The target is the Nuclease A inhibitor-like protein from Coemansia.

Target sequence: MDYFEALKTSQEQSPPPAAHSPLPLPAMHNVEETINYIKHTCSDLYFTSDSDEPVQIYQLSNPGLQALEASISKLSLPSAHDFAVFVAGEADNMEDFVAEKKPVAGFFERLCNQQVTEQQKQLAESLKRAFDVLTEEPGTDSACYRIGVLPNIEVYVVMLIDGQVVGIKTVSVET

Starting minibinder sequence: NQSPEQVAFAEYMLSVIAEEVNSVPVLRLVLRMAEDLLQQPGISEAARRRLERVADFTRRKIARLEAQ

The two are predicted to dock like this:
């Protein structure tokens, strides 16, 4: 079942009392539309831990890799250690260093439940739905990475689409 | 020039592709990209070592496939 059928079914069954139109989901594997969607949905979102930190667009790509994407039937997001090398370099010998790779579901459950306004909650749910829909397809992947030195943990919630890492970044302050 | 983060991502991707793919034309492109990144000024010693390992692996795989 594709996005448009799910949206149509949702509108027919239970329109919300204070509904506003959700953003259209990006086309399958269209990185630019995905980036624009994420920019819009995260523009007024905050992640609440021991601090309120903005949710920001995150993208990691290498332009030369596009010629190679079609050559791989399966590509997955790296281990926590390899991703830590991307964002923090060779800093993994610190006692308080955290490098974890988790499913995205736990992050979105927390993000959606903690938003203050209905508009922010709808944006968080739209972002979660984009991840759910876009990673149902073969050749995609998603992960939540927690990287950094306590108490300041950088959180990367990302998808792998067309050989690019696209998603969001925020900070979890954990004192 | 690419950021250290972009370089690290590229070396990861090139390594995965080189391991999975048995097409000599694709492997030659992998090797060219690794060599181009190695020419980038200011890459870290750690990134240089990782890229050299990718390039060496790719050269050996090409040689093995062409000998078959």
């Amino acid at each position: 079942m594709d996005y448009f059928e799910a949206l149509k079914t949702s509108q027919e069954q239970s329109p919300p009392p204070a509904a506003h139109s959700p953003l259209p989901l990006p086309a399958m594997h269209n990185v630019e539309e995905t980036i624009n969607y994420i920019k819009h949905t995260c523009s007024d979102l905050y992640f609440t831990s021991d601090s309120d930190e903005p949710v920001q667009i995150y993208q990691l790509s290498n332009p030369g890799l596009q010629a190679l994407e079609a050559s791989i039937s399966k590509l997955s997001l790296p281990s926590a250690h390899d991703f830590a090398v991307f964002v923090a370099g060779e800093a993994d010998n610190m006692e308080d260093f955290v490098a974890e790779k988790k499913p995205v579901a736990g992050f979105f459950e927390r993000l959606c439940n903690q938003q203050v306004t209905e508009q922010q909650k709808q944006l968080a749910e739209s972002l979660k739905r984009a991840f759910d829909v876009l990673t149902e397809e073969p050749g995609t992947d998603s992960a939540c990475y927690r990287i950094g030195v306590l108490p300041n943990i950088e959180v990367y919630v990302v998808m792998l689409i067309d050989g690019q890492v696209v998603g969001i970044k925020t900070v979890s302050v954990e004192t | 020039n690419q950021s250290p983060e972009q370089v690290a991502f590229a070396e990861y991707m090139l390594s995965v592709i080189a391991e999975e793919v048995n097409s000599v034309p694709v492997l030659r492109l992998v090797l060219r990209m690794a060599e181009d990144l190695l020419q980038q000024p200011g890459i870290s010693e750690a990134a240089r070592r990782r890229l050299e390992r990718v390039a060496d692996f790719t050269r050996r795989k090409i040689a093995r496939l062409e000998a078959q």

All structures and binding effects described here are computed, not measured.

The variant with S to R at position 15 is compared with the starting design, its parent, and is predicted to bind better. S15, on the binder's first helix, has no steady partner, whereas R15 forms a salt bridge with target D82. Binder Y12 also comes to rest against D82. The long, positive side chain probably helps by reaching a charge that serine cannot. This variant becomes the parent.

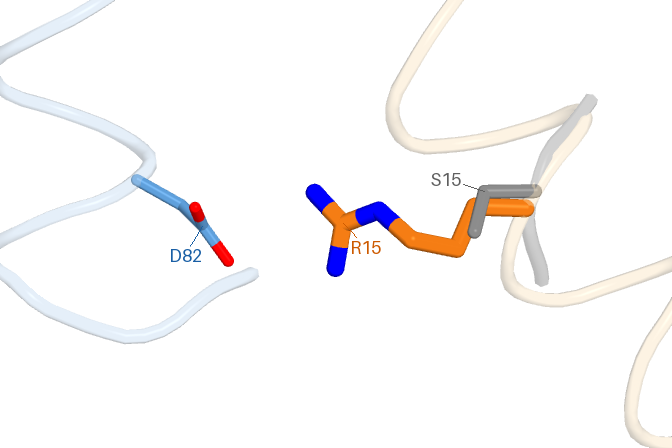
S to R at position 15 beside target D82, with the old side chain in gray, the new one in orange and the target in blue. Each close-up shows one of several predicted models, with close polar atoms joined by dashes; some don't hold up in repeat predictions, and the text doesn't count them.

A to L at position 8 is expected to leave the complex about as stable as the parent's. Both side chains lie against target V85 and F86, so the extra bulk finds no new partner. Binder R49 and R50 gain salt bridges to target E90 and D82 respectively, while binder Y12 loses D82, with no net benefit. The parent keeps A8.

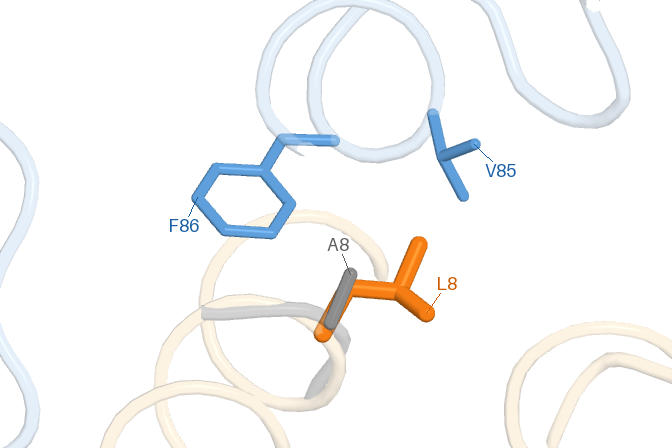
A to L at position 8, with target V85 and F86.

Predicted affinity after F to K at position 9 stands far below the parent's. F9 nestles among target L60, S61, F86 and V165, a largely nonpolar patch. The lysine variant cannot be placed reliably on the target, so its contacts are unknown. Losing the ring and bringing a charge into that patch is the likely cost, and F9 stays.

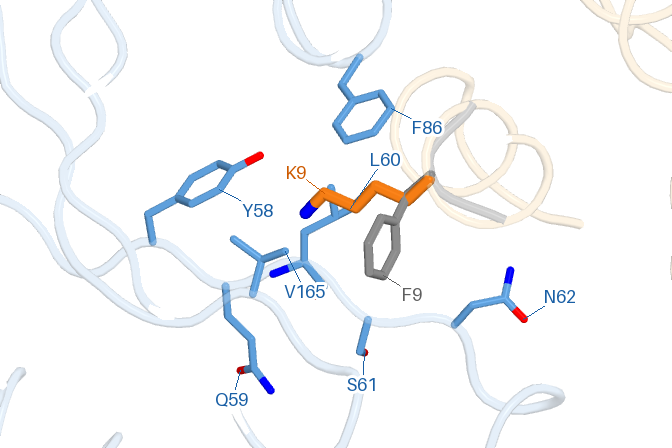
F to K at position 9, overlaid on the parent's pose near target L60, S61, F86 and V165.

Against the parent, Y to G at position 12 is computed to be far weaker. Y12 hydrogen-bonds to the backbone of target S76 and leans on P78, D82 and F86. No trustworthy bound arrangement emerges with glycine, which removes the whole side chain and may also loosen the helix. The swap is dropped.

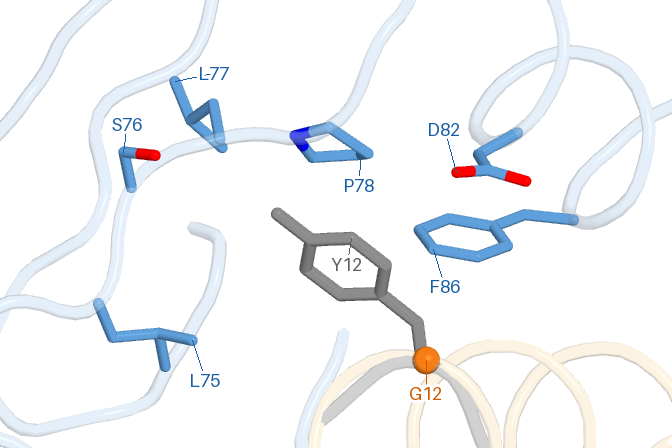
Y to G at position 12, overlaid on the parent's pose near target S76, P78, D82 and F86.

The binder bearing A to N at position 46 is modelled to engage the target about as tightly as the parent does. This third-helix position touches target E90 either way, and the amide adds no hydrogen bond to the target. A46 is retained.

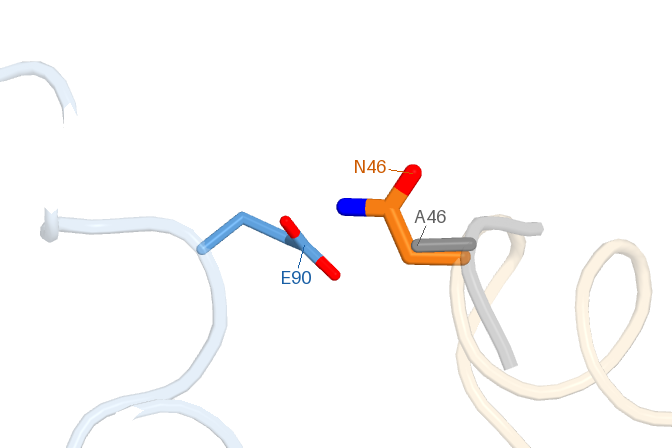
A to N at position 46, with target E90.

As a result of M to R at position 13, predicted affinity falls sharply. M13 fits against target L65, L75 and G163, while the arginine variant has no dependable placement. A long, charged side chain is plausibly hard to accommodate between two leucines. The parent is unchanged.

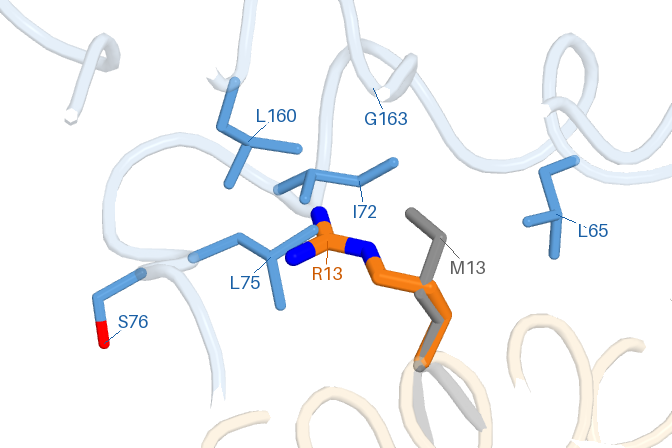
M to R at position 13, overlaid on the parent's pose near target L65, L75 and G163.

The variant with M to Q at position 13, set against the parent, is predicted to bind better. Q13 keeps methionine's contact with target L65 and gives up L75, but hydrogen-bonds to target N62, E69 and the backbone of G163. Elsewhere, binder Q6 gains target L60 and binder A10 loses target N62. The site seems to suit a neutral side chain of roughly methionine's size that can also pair with the polar groups around it. This variant, carrying Q13 and R15, becomes the parent.

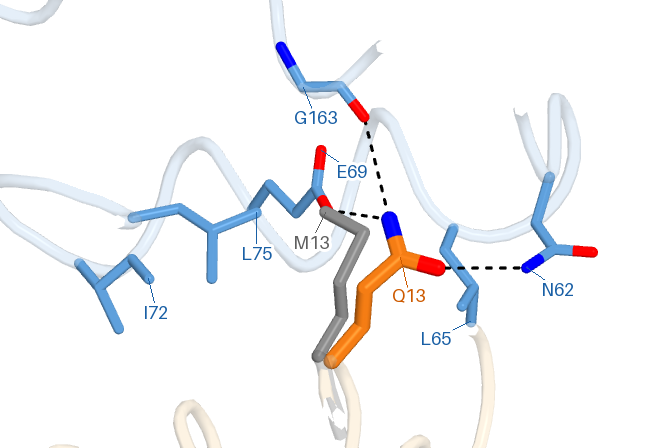
M to Q at position 13, with target N62, L65, E69, L75 and G163.

A to K at position 46 is expected to make no real difference to the strength of the complex. Lysine touches target E90 just as alanine does, without forming a salt bridge. An opposite charge nearby is apparently not enough, perhaps because both flexible side chains remain well hydrated. A46 stays.

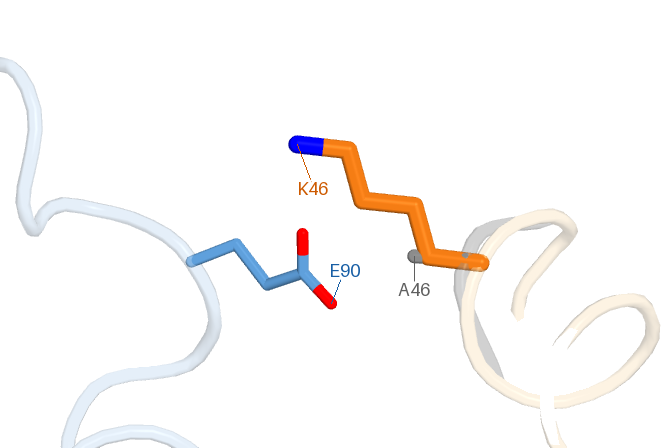
A to K at position 46, with target E90.

Computed affinity after E to L at position 20 stands level with the parent's. E20 rests against target I72, but leucine holds no lasting contact, and binder Q6 loses target L60. These contacts appear to contribute little, and the swap is not carried forward.

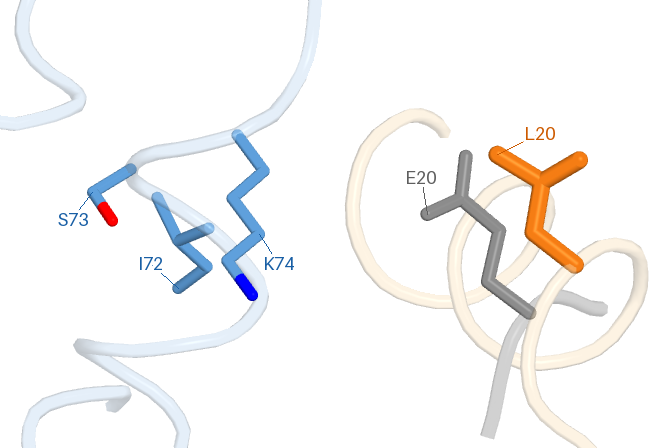
E to L at position 20, with target I72, S73 and K74.

I to L at position 17 is predicted to be equivalent to the parent. I17 meets target L68, E69 and I72, whereas L17 keeps L68 and I72 and trades E69 for S71 and L75. Binder A10 and Q13 also pick up target L65 and I72 respectively. Either branched shape seems to cover this mostly nonpolar surface adequately, so the added contacts bring no evident gain. The parent keeps I17.

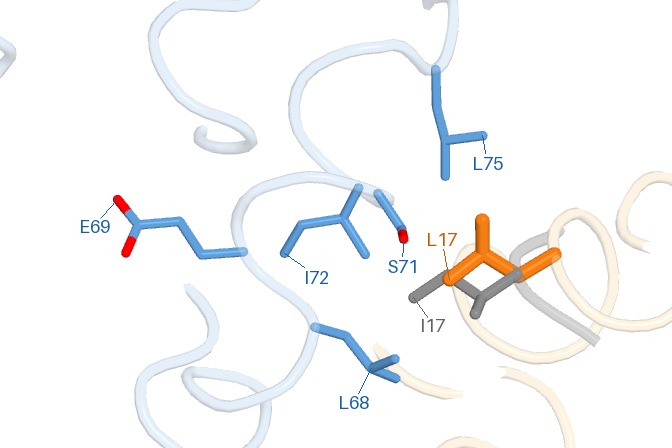
I to L at position 17, with target L68, E69, S71, I72 and L75.

The binder bearing Y to V at position 12 is modelled to hold the target far less tightly than the parent does. Valine touches target D82 and F86 but lacks tyrosine's contact with P78 and its hydrogen bond to the S76 backbone. Binder V16 also loses target L75. Together with the glycine result, this suggests that the position needs a large side chain to reach the target loop. The swap is set aside.

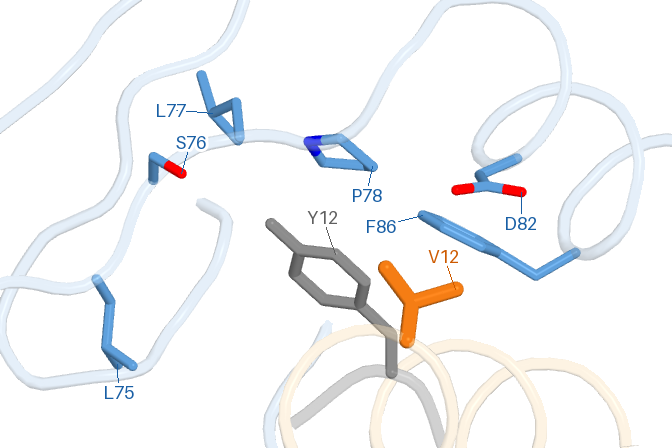
Y to V at position 12, with target L75, S76, P78, D82 and F86.

With Y to W at position 12, predicted affinity increases. Tryptophan gives up the hydrogen bond but spreads across target L75, S76, L77, P78, D82 and F86, spanning the loop and the neighbouring helix. Binder Q6 loses target L60. Broad aromatic coverage thus appears to matter more than the tyrosine hydroxyl, which also fits the losses with glycine and valine. W12 joins Q13 and R15 in the new parent.

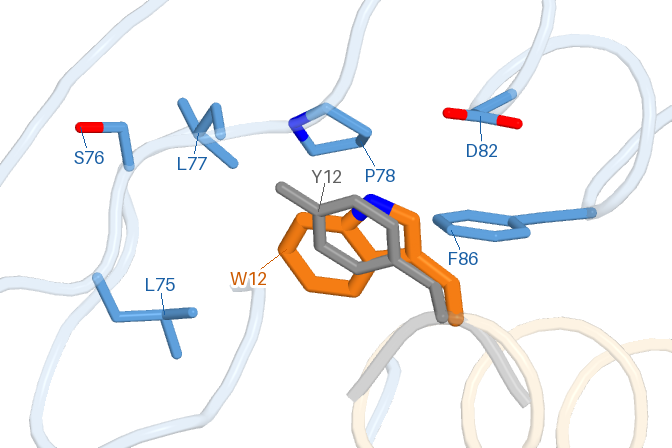
Y to W at position 12, with target L75, S76, L77, P78, D82 and F86.

The variant with Q to H at position 6 is weighed against this parent, and its predicted binding is about the same. Histidine loses glutamine's hydrogen bond to the backbone of target S61 and settles against L60 instead, which may be an even trade. The binder's backbone at this position bonds to target N62 in both cases. Q6 remains.

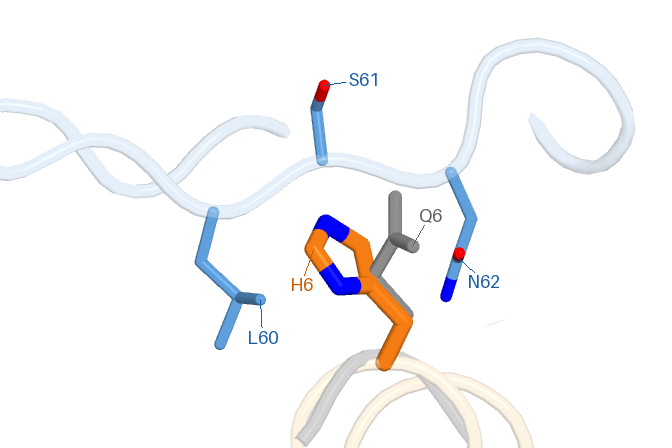
Q to H at position 6, with target L60, S61 and N62.

V to L at position 26 is expected neither to strengthen nor to weaken the complex. V26, on the second helix, sits against target S71, while leucine only grazes L68 and S71. Binder V21 loses target S71 and binder M33 loses target G64, so this part of the interface looks forgiving. The parent keeps V26.

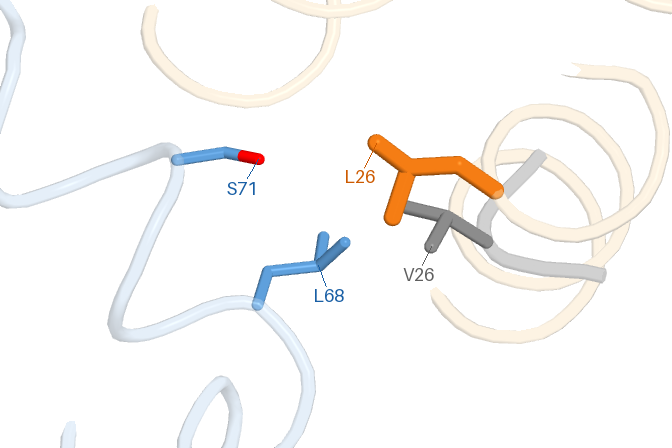
V to L at position 26, with target L68 and S71.

Modelled affinity after E to F at position 5 lies far below the parent's. E5 hydrogen-bonds to target Y58 and lies along Y58, L60 and F86. Phenylalanine keeps F86 and reaches V87, but leaves both strand residues, Y58 and L60. Contacts shift farther along too: binder Q13 and I17 both lose target E69 while gaining L75 and S71 respectively. The likeliest reading is that glutamate ties the first helix to the target strand in a way the ring cannot. E5 stays.

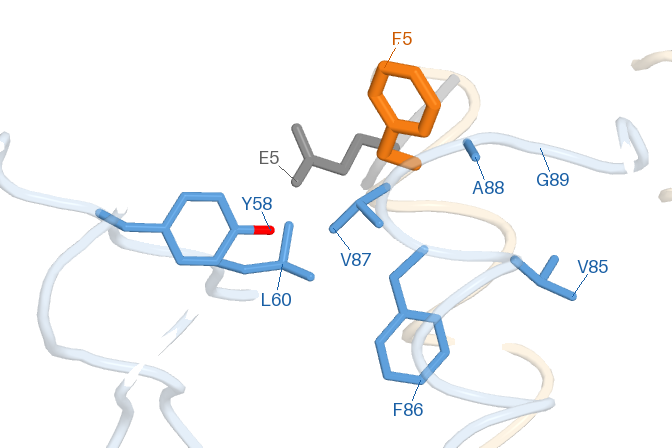
E to F at position 5, with target Y58, L60, F86 and V87.

Relative to the parent, V to Y at position 16 is predicted to be weaker. Both residues contact target L75, so the larger one gains no partner. Meanwhile binder I17, V21 and M33 lose target E69, S71 and G64 respectively. The ring may nudge the binder away from the target, although similar losses are tolerated in other variants. V16 is retained.

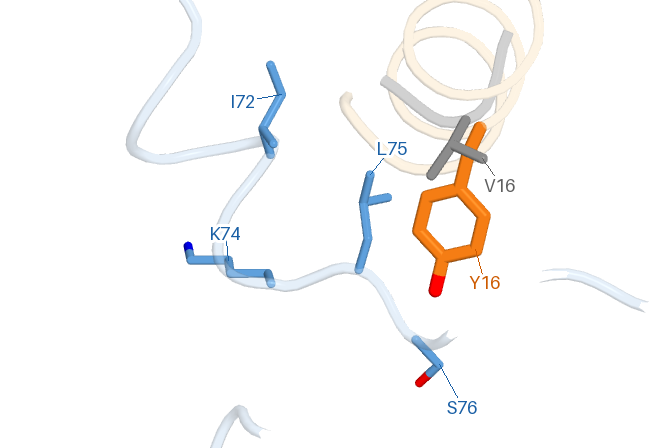
V to Y at position 16, with target I72, K74, L75 and S76.

The binder bearing M to L at position 33 is computed to bind about as tightly as the parent. Leucine keeps target L65 and L68 and lets go of G64. Among other shifts, binder A10 gains target L65, and binder Q13 gains target L75 but loses its hydrogen bonds to N62 and E69. That cautions against crediting those bonds alone for glutamine's advantage. M33 stays.

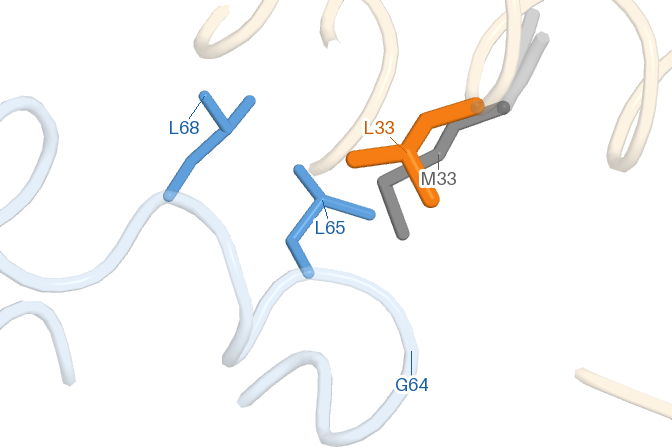
M to L at position 33, with target G64, L65 and L68.

After V to I at position 30, predicted affinity holds. Both side chains rest on target L68, and binder M33 loses target G64. The extra carbon reaches nothing new, and the parent keeps V30.

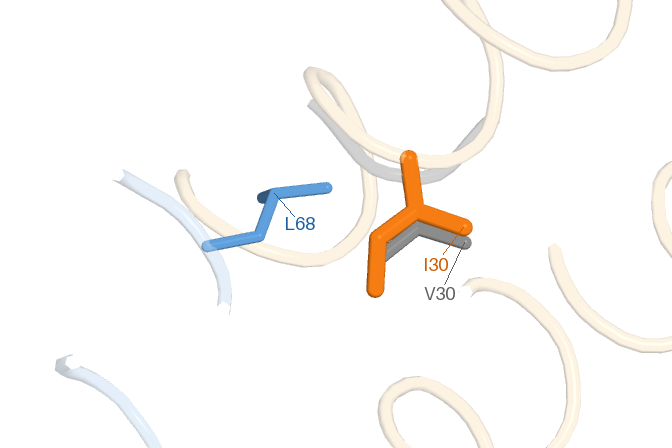
V to I at position 30, with target L68.

The best design of the series combines Y to W at position 12, M to Q at position 13 and S to R at position 15. It is predicted to bind far better than the starting design, and its interface is modelled with confidence.

Its sequence: NQSPEQVAFAEWQLRVIAEEVNSVPVLRLVLRMAEDLLQQPGISEAARRRLERVADFTRRKIARLEAQ

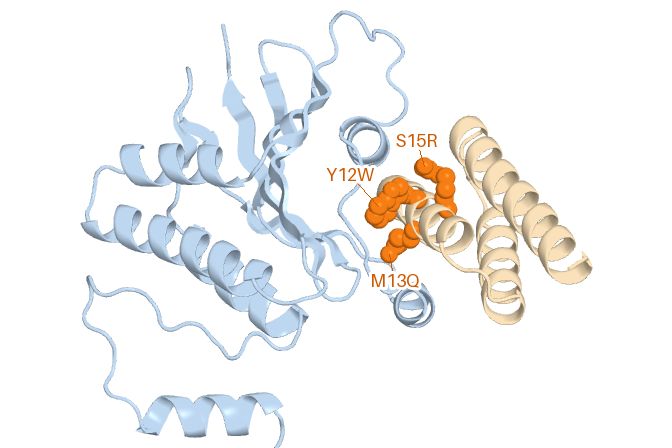
The whole final complex, with the target in pale blue, the binder in pale orange and the side chains that differ from the start as orange spheres.

The predictions favor a binder whose first helix carries the interface. Position 9 suits phenylalanine against target L60, F86 and V165, and position 12 calls for a large aromatic, preferably tryptophan, between the target's L75 to P78 loop and F86. Around them, the favored residues are polar and have specific partners: glutamate at 5 for target Y58, neutral glutamine at 13 for the site around target L65 and G163, and arginine at 15 for target D82. Position 16 does better with compact valine than with tyrosine.

Aliphatic side chains at binder positions 17, 26, 30 and 33 cover the target from G64 to I72 and tolerate conservative swaps without predicted gain, and the swaps tried at 6, 8, 20 and 46 are similarly neutral. The predictions argue against a positive charge at 9 or 13, a small residue at 12, and an aromatic ring at 5 or 16.